Student: The target is MORN repeat-containing protein 5 from Powellomycetaceae.

Target sequence: MVKSASKNRPGSAPNQAQAKQTGSFIYTDGSRYEGEYTESDNPNASSAATALSRQRSGIGTYTCQRSGCVYTGSWVADCMGGGKGRMVYPSGAVYDGMWNQSQYAGQGTYTFPDGSKYEGEWSEGRMHGPGTFVDNKGKKWVGVCQMGIGADLAPEIV

Starting binder: MPEERDEESEFDRQMDEHYEEEQRFMRFMAAMMLAMMIASQYGGTIRAYRNSDGNYVVRVFLDDEGTVIEIVMSELGISVTEYPADEAPPEQ

In silico complex, binder last:
Amino acid sequence: MVKSASKNRPGSAPNQAQAKQTGSFIYTDGSRYEGEYTESDNPNASSAATALSRQRSGIGTYTCQRSGCVYTGSWVADCMGGGKGRMVYPSGAVYDGMWNQSQYAGQGTYTFPDGSKYEGEWSEGRMHGPGTFVDNKGKKWVGVCQMGIGADLAPEIV
Amino acid sequence: MPEERDEESEFDRQMDEHYEEEQRFMRFMAAMMLAMMIASQYGGTIRAYRNSDGNYVVRVFLDDEGTVIEIVMSELGISVTEYPADEAPPEQ
Repeated sequence: MVKSASKNRPGSAPNQAQAKQTGSFIYTDGSRYEGEYTESDNPNASSAATALSRQRSGIGTYTCQRSGCVYTGSWVADCMGGGKGRMVYPSGAVYDGMWNQSQYAGQGTYTFPDGSKYEGEWSEGRMHGPGTFVDNKGKKWVGVCQMGIGADLAPEIV
Repeated sequence: MPEERDEESEFDRQMDEHYEEEQRFMRFMAAMMLAMMIASQYGGTIRAYRNSDGNYVVRVFLDDEGTVIEIVMSELGISVTEYPADEAPPEQ
């Protein structure tokens, strides 16, 4: 259970229930979110404790304590998405690109710790469509991916 | 519905999936880098797929048209096997 951060901003009179606010949250596993969120009265939460529900929404950073992954970017309704985002993995690998429903989507670049990378299109978290691998010496390999990792690749001809 | 526990469990699963997929991408990239070195040295093209065991398999089809070099990456390590092109196992 996420323990409610007791230090919501002194702006305790939000203009609208859906208005974005900025805050810092620590979850029960030690994970953290710092960034924008929305807050609304929830008619189903009639207990004396609190009726507010909060969703990550807008720009924010989530640090996963269990894995060490760090995401910075757009959020919609608690999901990584609605725009661009950058995920840094514990190995140092980075995905920087579009996100939808917490998955890679649209245009994005996955950079490996040695500096090699894949640039291209993504669909539902998978490489899909045109793309370019660039090795750690800068040599390019171009191809088209379908429903997974790399289909047919050939060196780019100058 | 603000079932925080259920939503955080799904998000936690997605974050775990990202971590596991990053581990798979690291193994895949190691196989791809070896394949690209071979293809650059001898001439060839590269084909990649995930086999029925869930491991990444990368094949280099050398320009001599008679040689396939197969690279398999798993948690246990890397395996490199050379086949004549007409003897390479089907992709599965």

Tutor: All structures and binding outcomes here are computed from predicted complexes, not measured.

Student: The first step makes H18Y, F25Q, F28E and M36Q in the binder's first helix. H18 touches the target's Y89, W99 and Y104, F25 its Y110, F112 and W122, and M36 its W141; F28 has no steady partner. Would binding change?

Tutor: Yes, it is predicted to weaken. The binder sits differently, and none of the new residues holds a contact. Stripping away so much aromatic packing probably hurts.

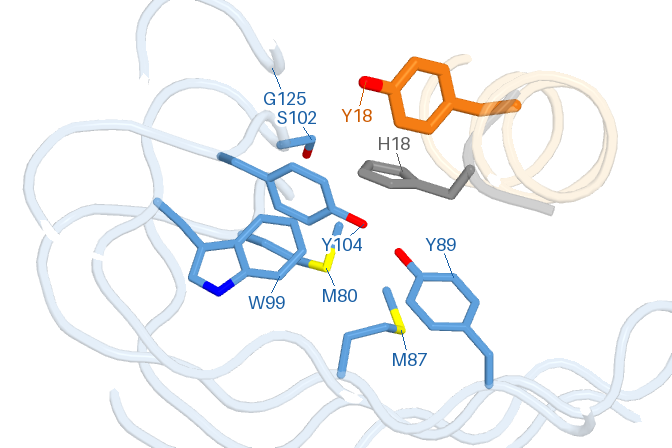
H18Y near the target's Y89 and W99, with the old side chain gray, the new one orange and target residues blue. Here and below, any dashes link polar atoms that lie close in one sampled model; the text goes by what most predictions agree on, which may be fewer bonds.

Student: Is the F11L, E22M, Y56D variant worth pursuing? F11 nestles among the target's R56, Y62, W75 and M80, E22 meets Y89, and binder Y56 has no partner.

Tutor: No, it is predicted to bind worse. M22 adds the target's Y110, but L11 loses W75 and M80, suggesting leucine underfills that pocket.

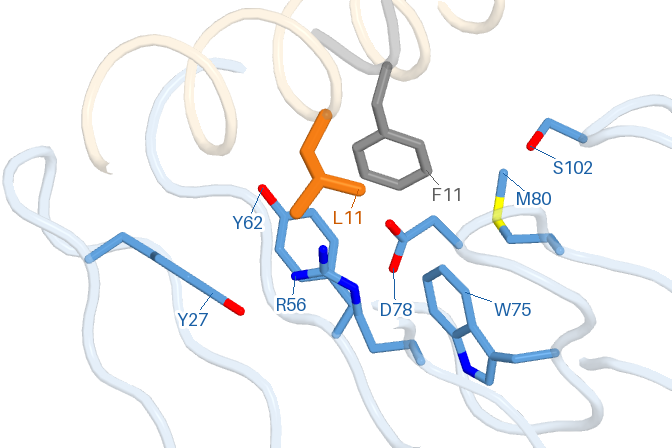
F11L beside the target's R56, Y62, W75 and M80.

Student: Say what M26D and M36F do. M26 lies against the target's F112 and P113, and M36 against W141.

Tutor: They tighten the modelled interaction, and this becomes the baseline. D26 keeps only P113, while F36 spans the target's F133, D135 and W141. The ring's broader packing may explain the gain, though neither substitution is isolated.

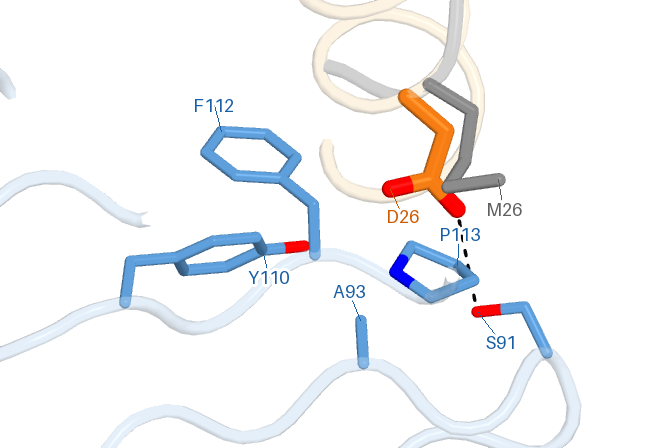
M26D beside the target's F112 and P113.

Student: Would E4D, H18N and E21R alter binding? Only H18 has steady partners, including the target's M87, Y89, W99 and S102.

Tutor: Yes, predicted binding is far weaker. The pose shifts, N18 keeps just a hydrogen bond to the target's S102 backbone, and R21 grazes Q103 and G125. The blame can't be assigned to one substitution.

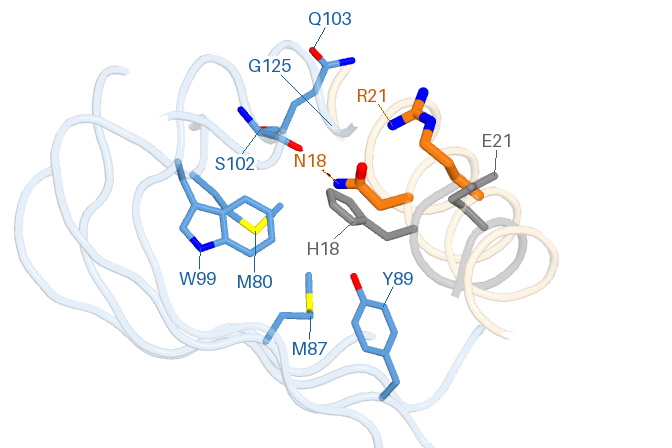
H18N and E21R near the target's Y89, S102 and Q103.

Student: Are E22N, M33L and R47E worth pursuing? E22 touches the target's Y89, S91 and A93, and M33 its D135 and N136. R47, on the binder's first strand, forms a salt bridge with target D152.

Tutor: No, expected binding is worse, and the pose shifts. N22 hydrogen-bonds to the target's S91 and Y110, and L33 moves to F133 and W141. E47 loses the salt bridge, a plausible cost of reversing the charge.

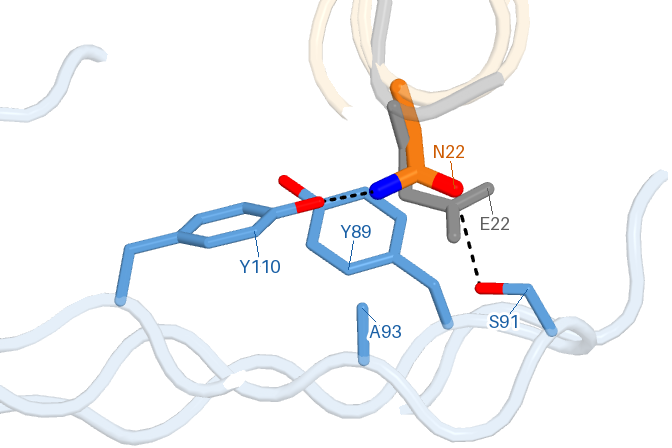
E22N among the target's Y89, S91 and Y110.

Student: Say what H18T, D26A, S40W and R47I do. H18 and R47 have the partners already described, D26 touches the target's P113, and S40 hydrogen-bonds to its K139.

Tutor: They greatly loosen the predicted interaction. No reliable pose emerges, so new contacts are unknown. Losing several polar contacts together may be too much.

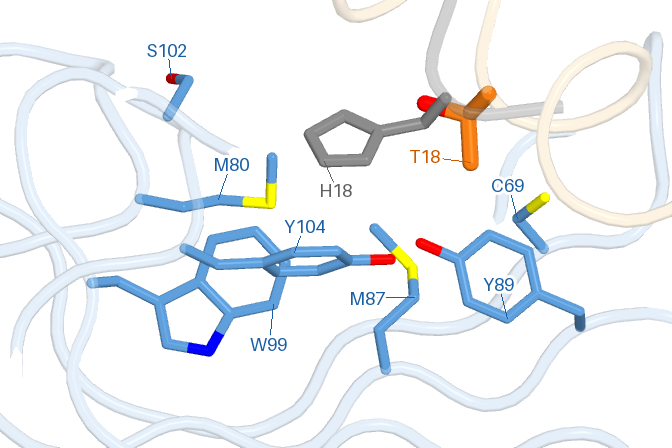
H18T laid onto the baseline's pose, near the target's Y89 and W99.

Student: Would E7G, M33L, F36I and R50N change binding? E7 and R50 sit near like charges, the target's D78 and R126. M33 and F36 both touch its D135.

Tutor: Yes, predicted binding weakens. Both like-charge pairings disappear, but L33 turns to the target's S116 and I36 keeps only F133 and W141. Glycine may also destabilize the helix.

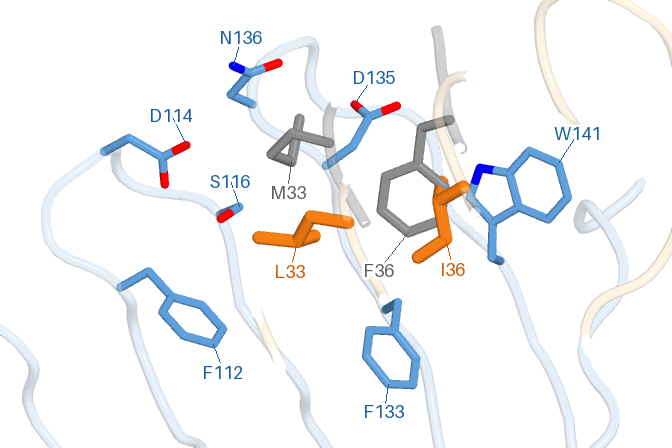
F36I and M33L near the target's F133, D135 and W141.

Student: Is R5E, D12E, M29V worth pursuing? R5 has no partner, D12 forms a salt bridge with the target's R66, and M29 covers its F112 and F133.

Tutor: No, it binds worse in the model. E12 loses the target's R66, and V29 keeps only F112. Valine's poor fit to helices might contribute, but the cause is unresolved.

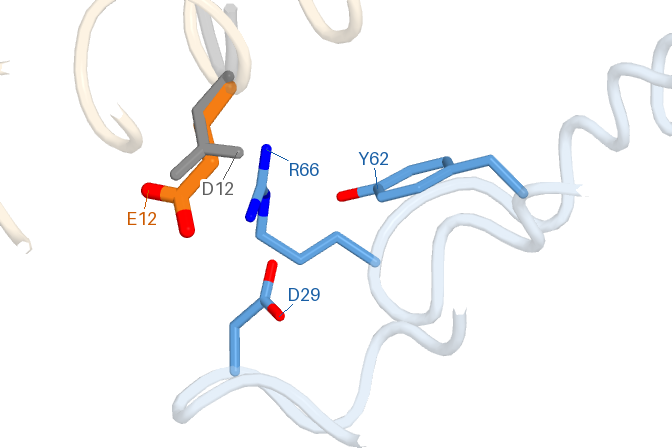
D12E near the target's D29 and R66.

Student: Say what E8K, D12N, F36L and R50H do. E8 pairs with the target's R56 and D12 with R66; F36 covers F133, D135 and W141, and R50 neighbors R126.

Tutor: They loosen the predicted interaction. K8 has no steady partner, N12 still hydrogen-bonds to the target's R66, L36 loses D135, and H50 brushes I149. Several small losses may add up.

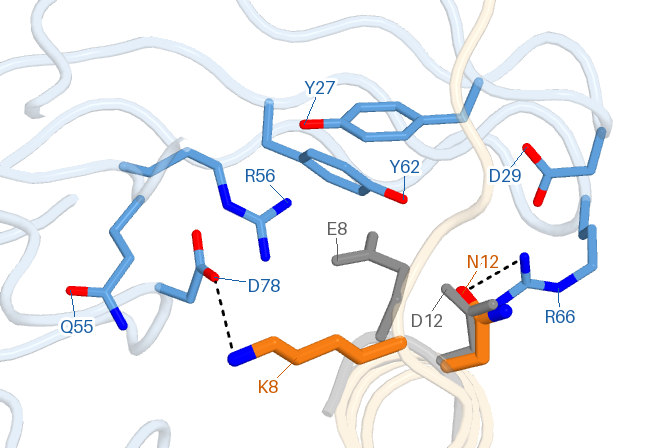
D12N and E8K near the target's R56 and R66.

Student: Would E8R, E22A and F25M bind differently? E8 pairs with the target's R56, E22 touches Y89, S91 and A93, and F25 meets Y110, F112, W122 and M127.

Tutor: Yes, more strongly by prediction, making this the baseline. A22 keeps the target's Y89, M25 keeps all but W122, and R8 gives up its salt bridge. The contacts don't explain the gain, though helix-friendly alanine might help.

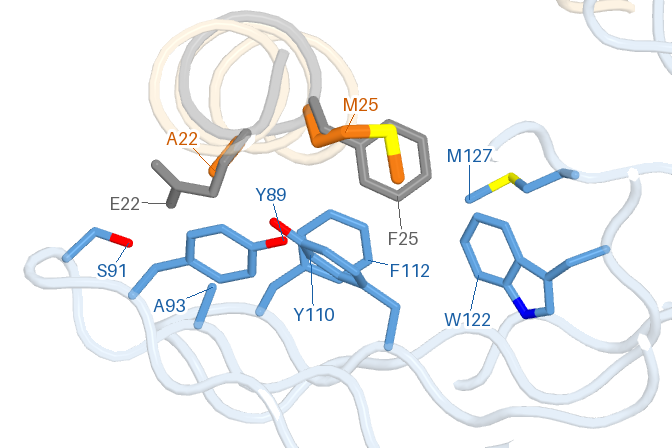
F25M and E22A beside the target's Y89, Y110 and F112.

Student: Is Q14M, H18N, M25E, D26E worth pursuing? Q14 hydrogen-bonds to the target's Q101 backbone, H18 sits by Y89 and W99, M25 lies on Y110, F112 and M127, and D26 meets S91 and P113.

Tutor: No, predicted binding is far worse, with no dependable pose. Placing E25's charge against a hydrophobic patch is one likely cause.

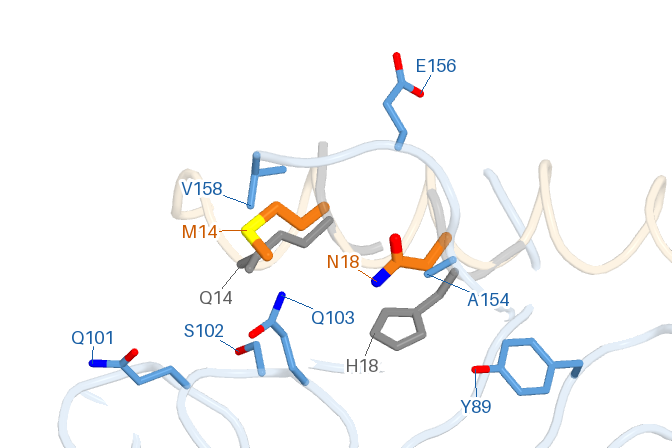
H18N and Q14M near the target's Q101, S102 and Q103.

Student: Say what H18N, M29A, M33N and E70Q do. H18 sits as before, M29 touches the target's F112, S116 and F133, M33 touches D135, and E70 has no partner.

Tutor: They tighten the computed interaction, giving a new baseline. N18 bonds only to the target's S102 backbone, A29 keeps F112, and N33 gains a hydrogen bond to D114, which may help. Evidently H18N is tolerated in this company, despite appearing in two much weaker variants.

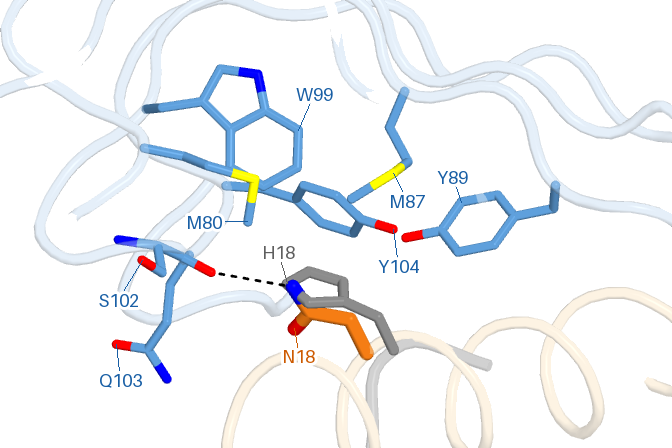
H18N near the target's Y89, W99 and S102.

Student: Would D12V, E17G, E21Q and F36L change binding? D12 pairs with the target's R66, E17 has no partner, E21 grazes R126, and F36 covers F133, D135 and W141.

Tutor: Yes, it is expected to weaken. V12 hardly reaches the target's R66, Q21 bonds to the G125 backbone, and L36 keeps all three partners. Glycine and valine may make the helix less stable.

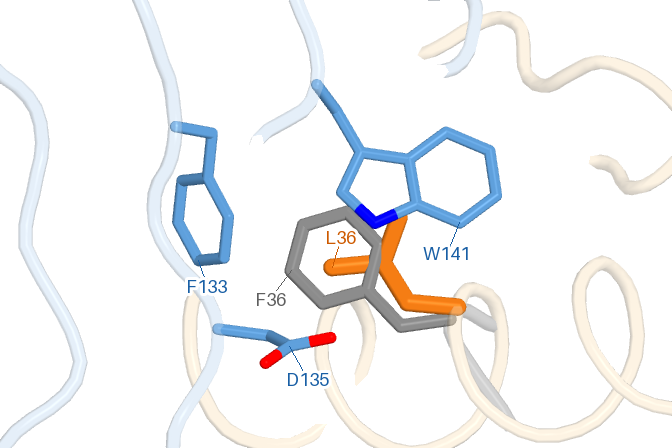
F36L against the target's F133, D135 and W141.

Student: Is E4D, D12E, Y42L worth pursuing? Only D12 has a steady partner, the target's R66.

Tutor: Not for binding, which is predicted to be unchanged. E12 loses the salt bridge, so that pairing looks dispensable.

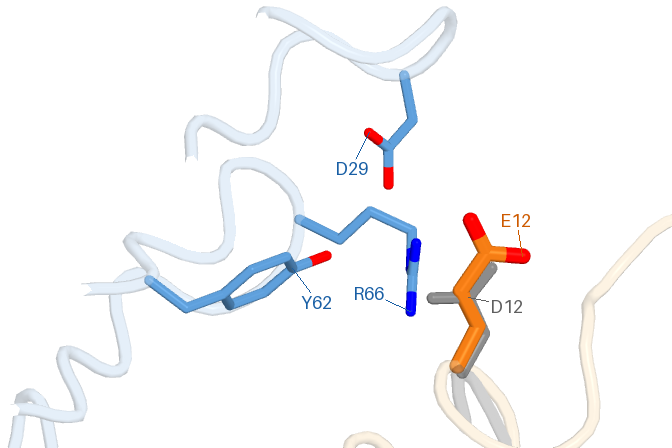
D12E beside the target's D29, Y62 and R66.

Student: Say what D12E and A29M do. D12 pairs with the target's R66, and A29 touches its F112.

Tutor: Nothing notable; the modelled interaction holds. E12 again loses the target's R66, while M29 regains S116 and F133. That extra packing apparently adds little.

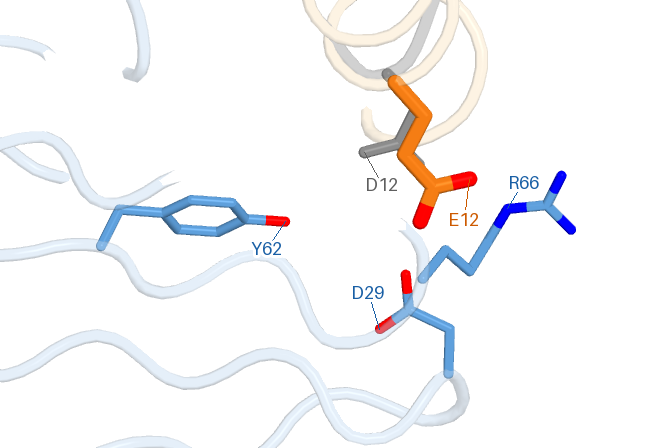
D12E with the target's D29 and R66.

Student: Would D16L, Y19K and E21S alter binding? D16 forms a salt bridge with the target's R66, Y19 rests on S67, C69 and P90, and E21 grazes R126.

Tutor: Yes, predicted binding weakens. L16 and S21 have no partners, K19 keeps only the target's S67, and binder D12 also lets go of R66. Losing the ring and both salt bridges probably matters.

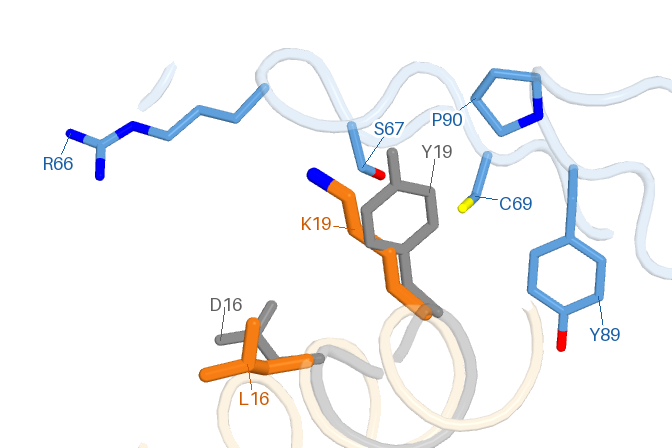
Y19K and D16L near the target's R66, S67 and P90.

Student: Is D12A, F36I worth pursuing? D12 pairs with the target's R66, and F36 covers its F133, D135 and W141.

Tutor: Not for binding; the prediction is about the same. A12 keeps a backbone hydrogen bond to the target's R66, and I36 keeps F133 and W141, which seems sufficient.

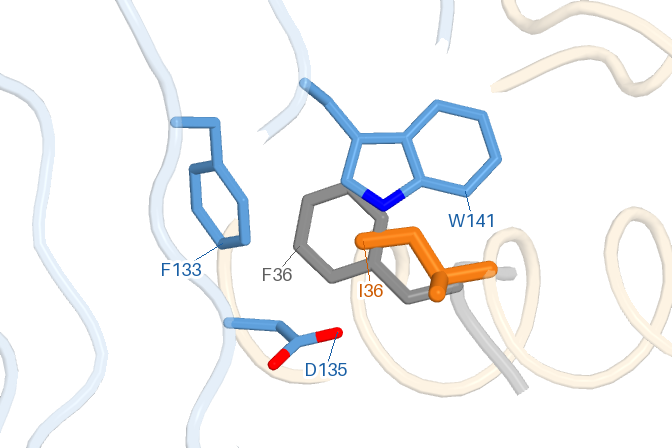
F36I beside the target's F133, D135 and W141.

Student: Which design is best overall?

Tutor: The baseline carrying E8R, H18N, E22A, F25M, M26D, M29A, M33N, M36F and E70Q. It is predicted to bind far better than the start, with a confidently modelled interface.

Final binder: MPEERDERSEFDRQMDENYEEAQRMDRFAAAMNLAFMIASQYGGTIRAYRNSDGNYVVRVFLDDEGTVIQIVMSELGISVTEYPADEAPPEQ

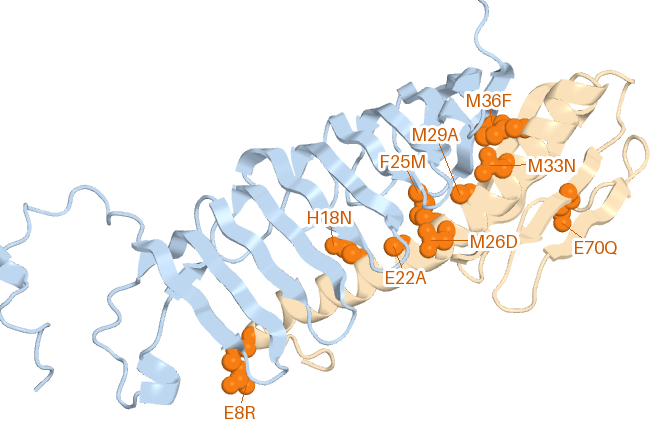
The final complex, with the target pale blue, the binder pale orange and substituted side chains as orange spheres.

Student: What does this target want from a binder?

Tutor: The predictions favor a long helix laying hydrophobic side chains along the target's aromatic surface: binder F11 by Y62 and W75, M15 by M80 and M87, Y19 by P90, M25 by Y110 and F112, and phenylalanine or isoleucine at 36 by F133 and W141. Alanine suffices at binder positions 22 and 29.

The best design also pairs binder D16 with target R66, N18 with S102, N33 with D114 and R47 with D152, while binder I46 and A48 make backbone hydrogen bonds to target L153 and A151. Binder position 12 tolerates glutamate or alanine.

Since substitutions came in groups, the cautions are inferences. The predictions disfavor shrinking binder F11, making 25 polar, removing R47's positive charge, losing D16 and Y19 together, and putting glycine in the helix.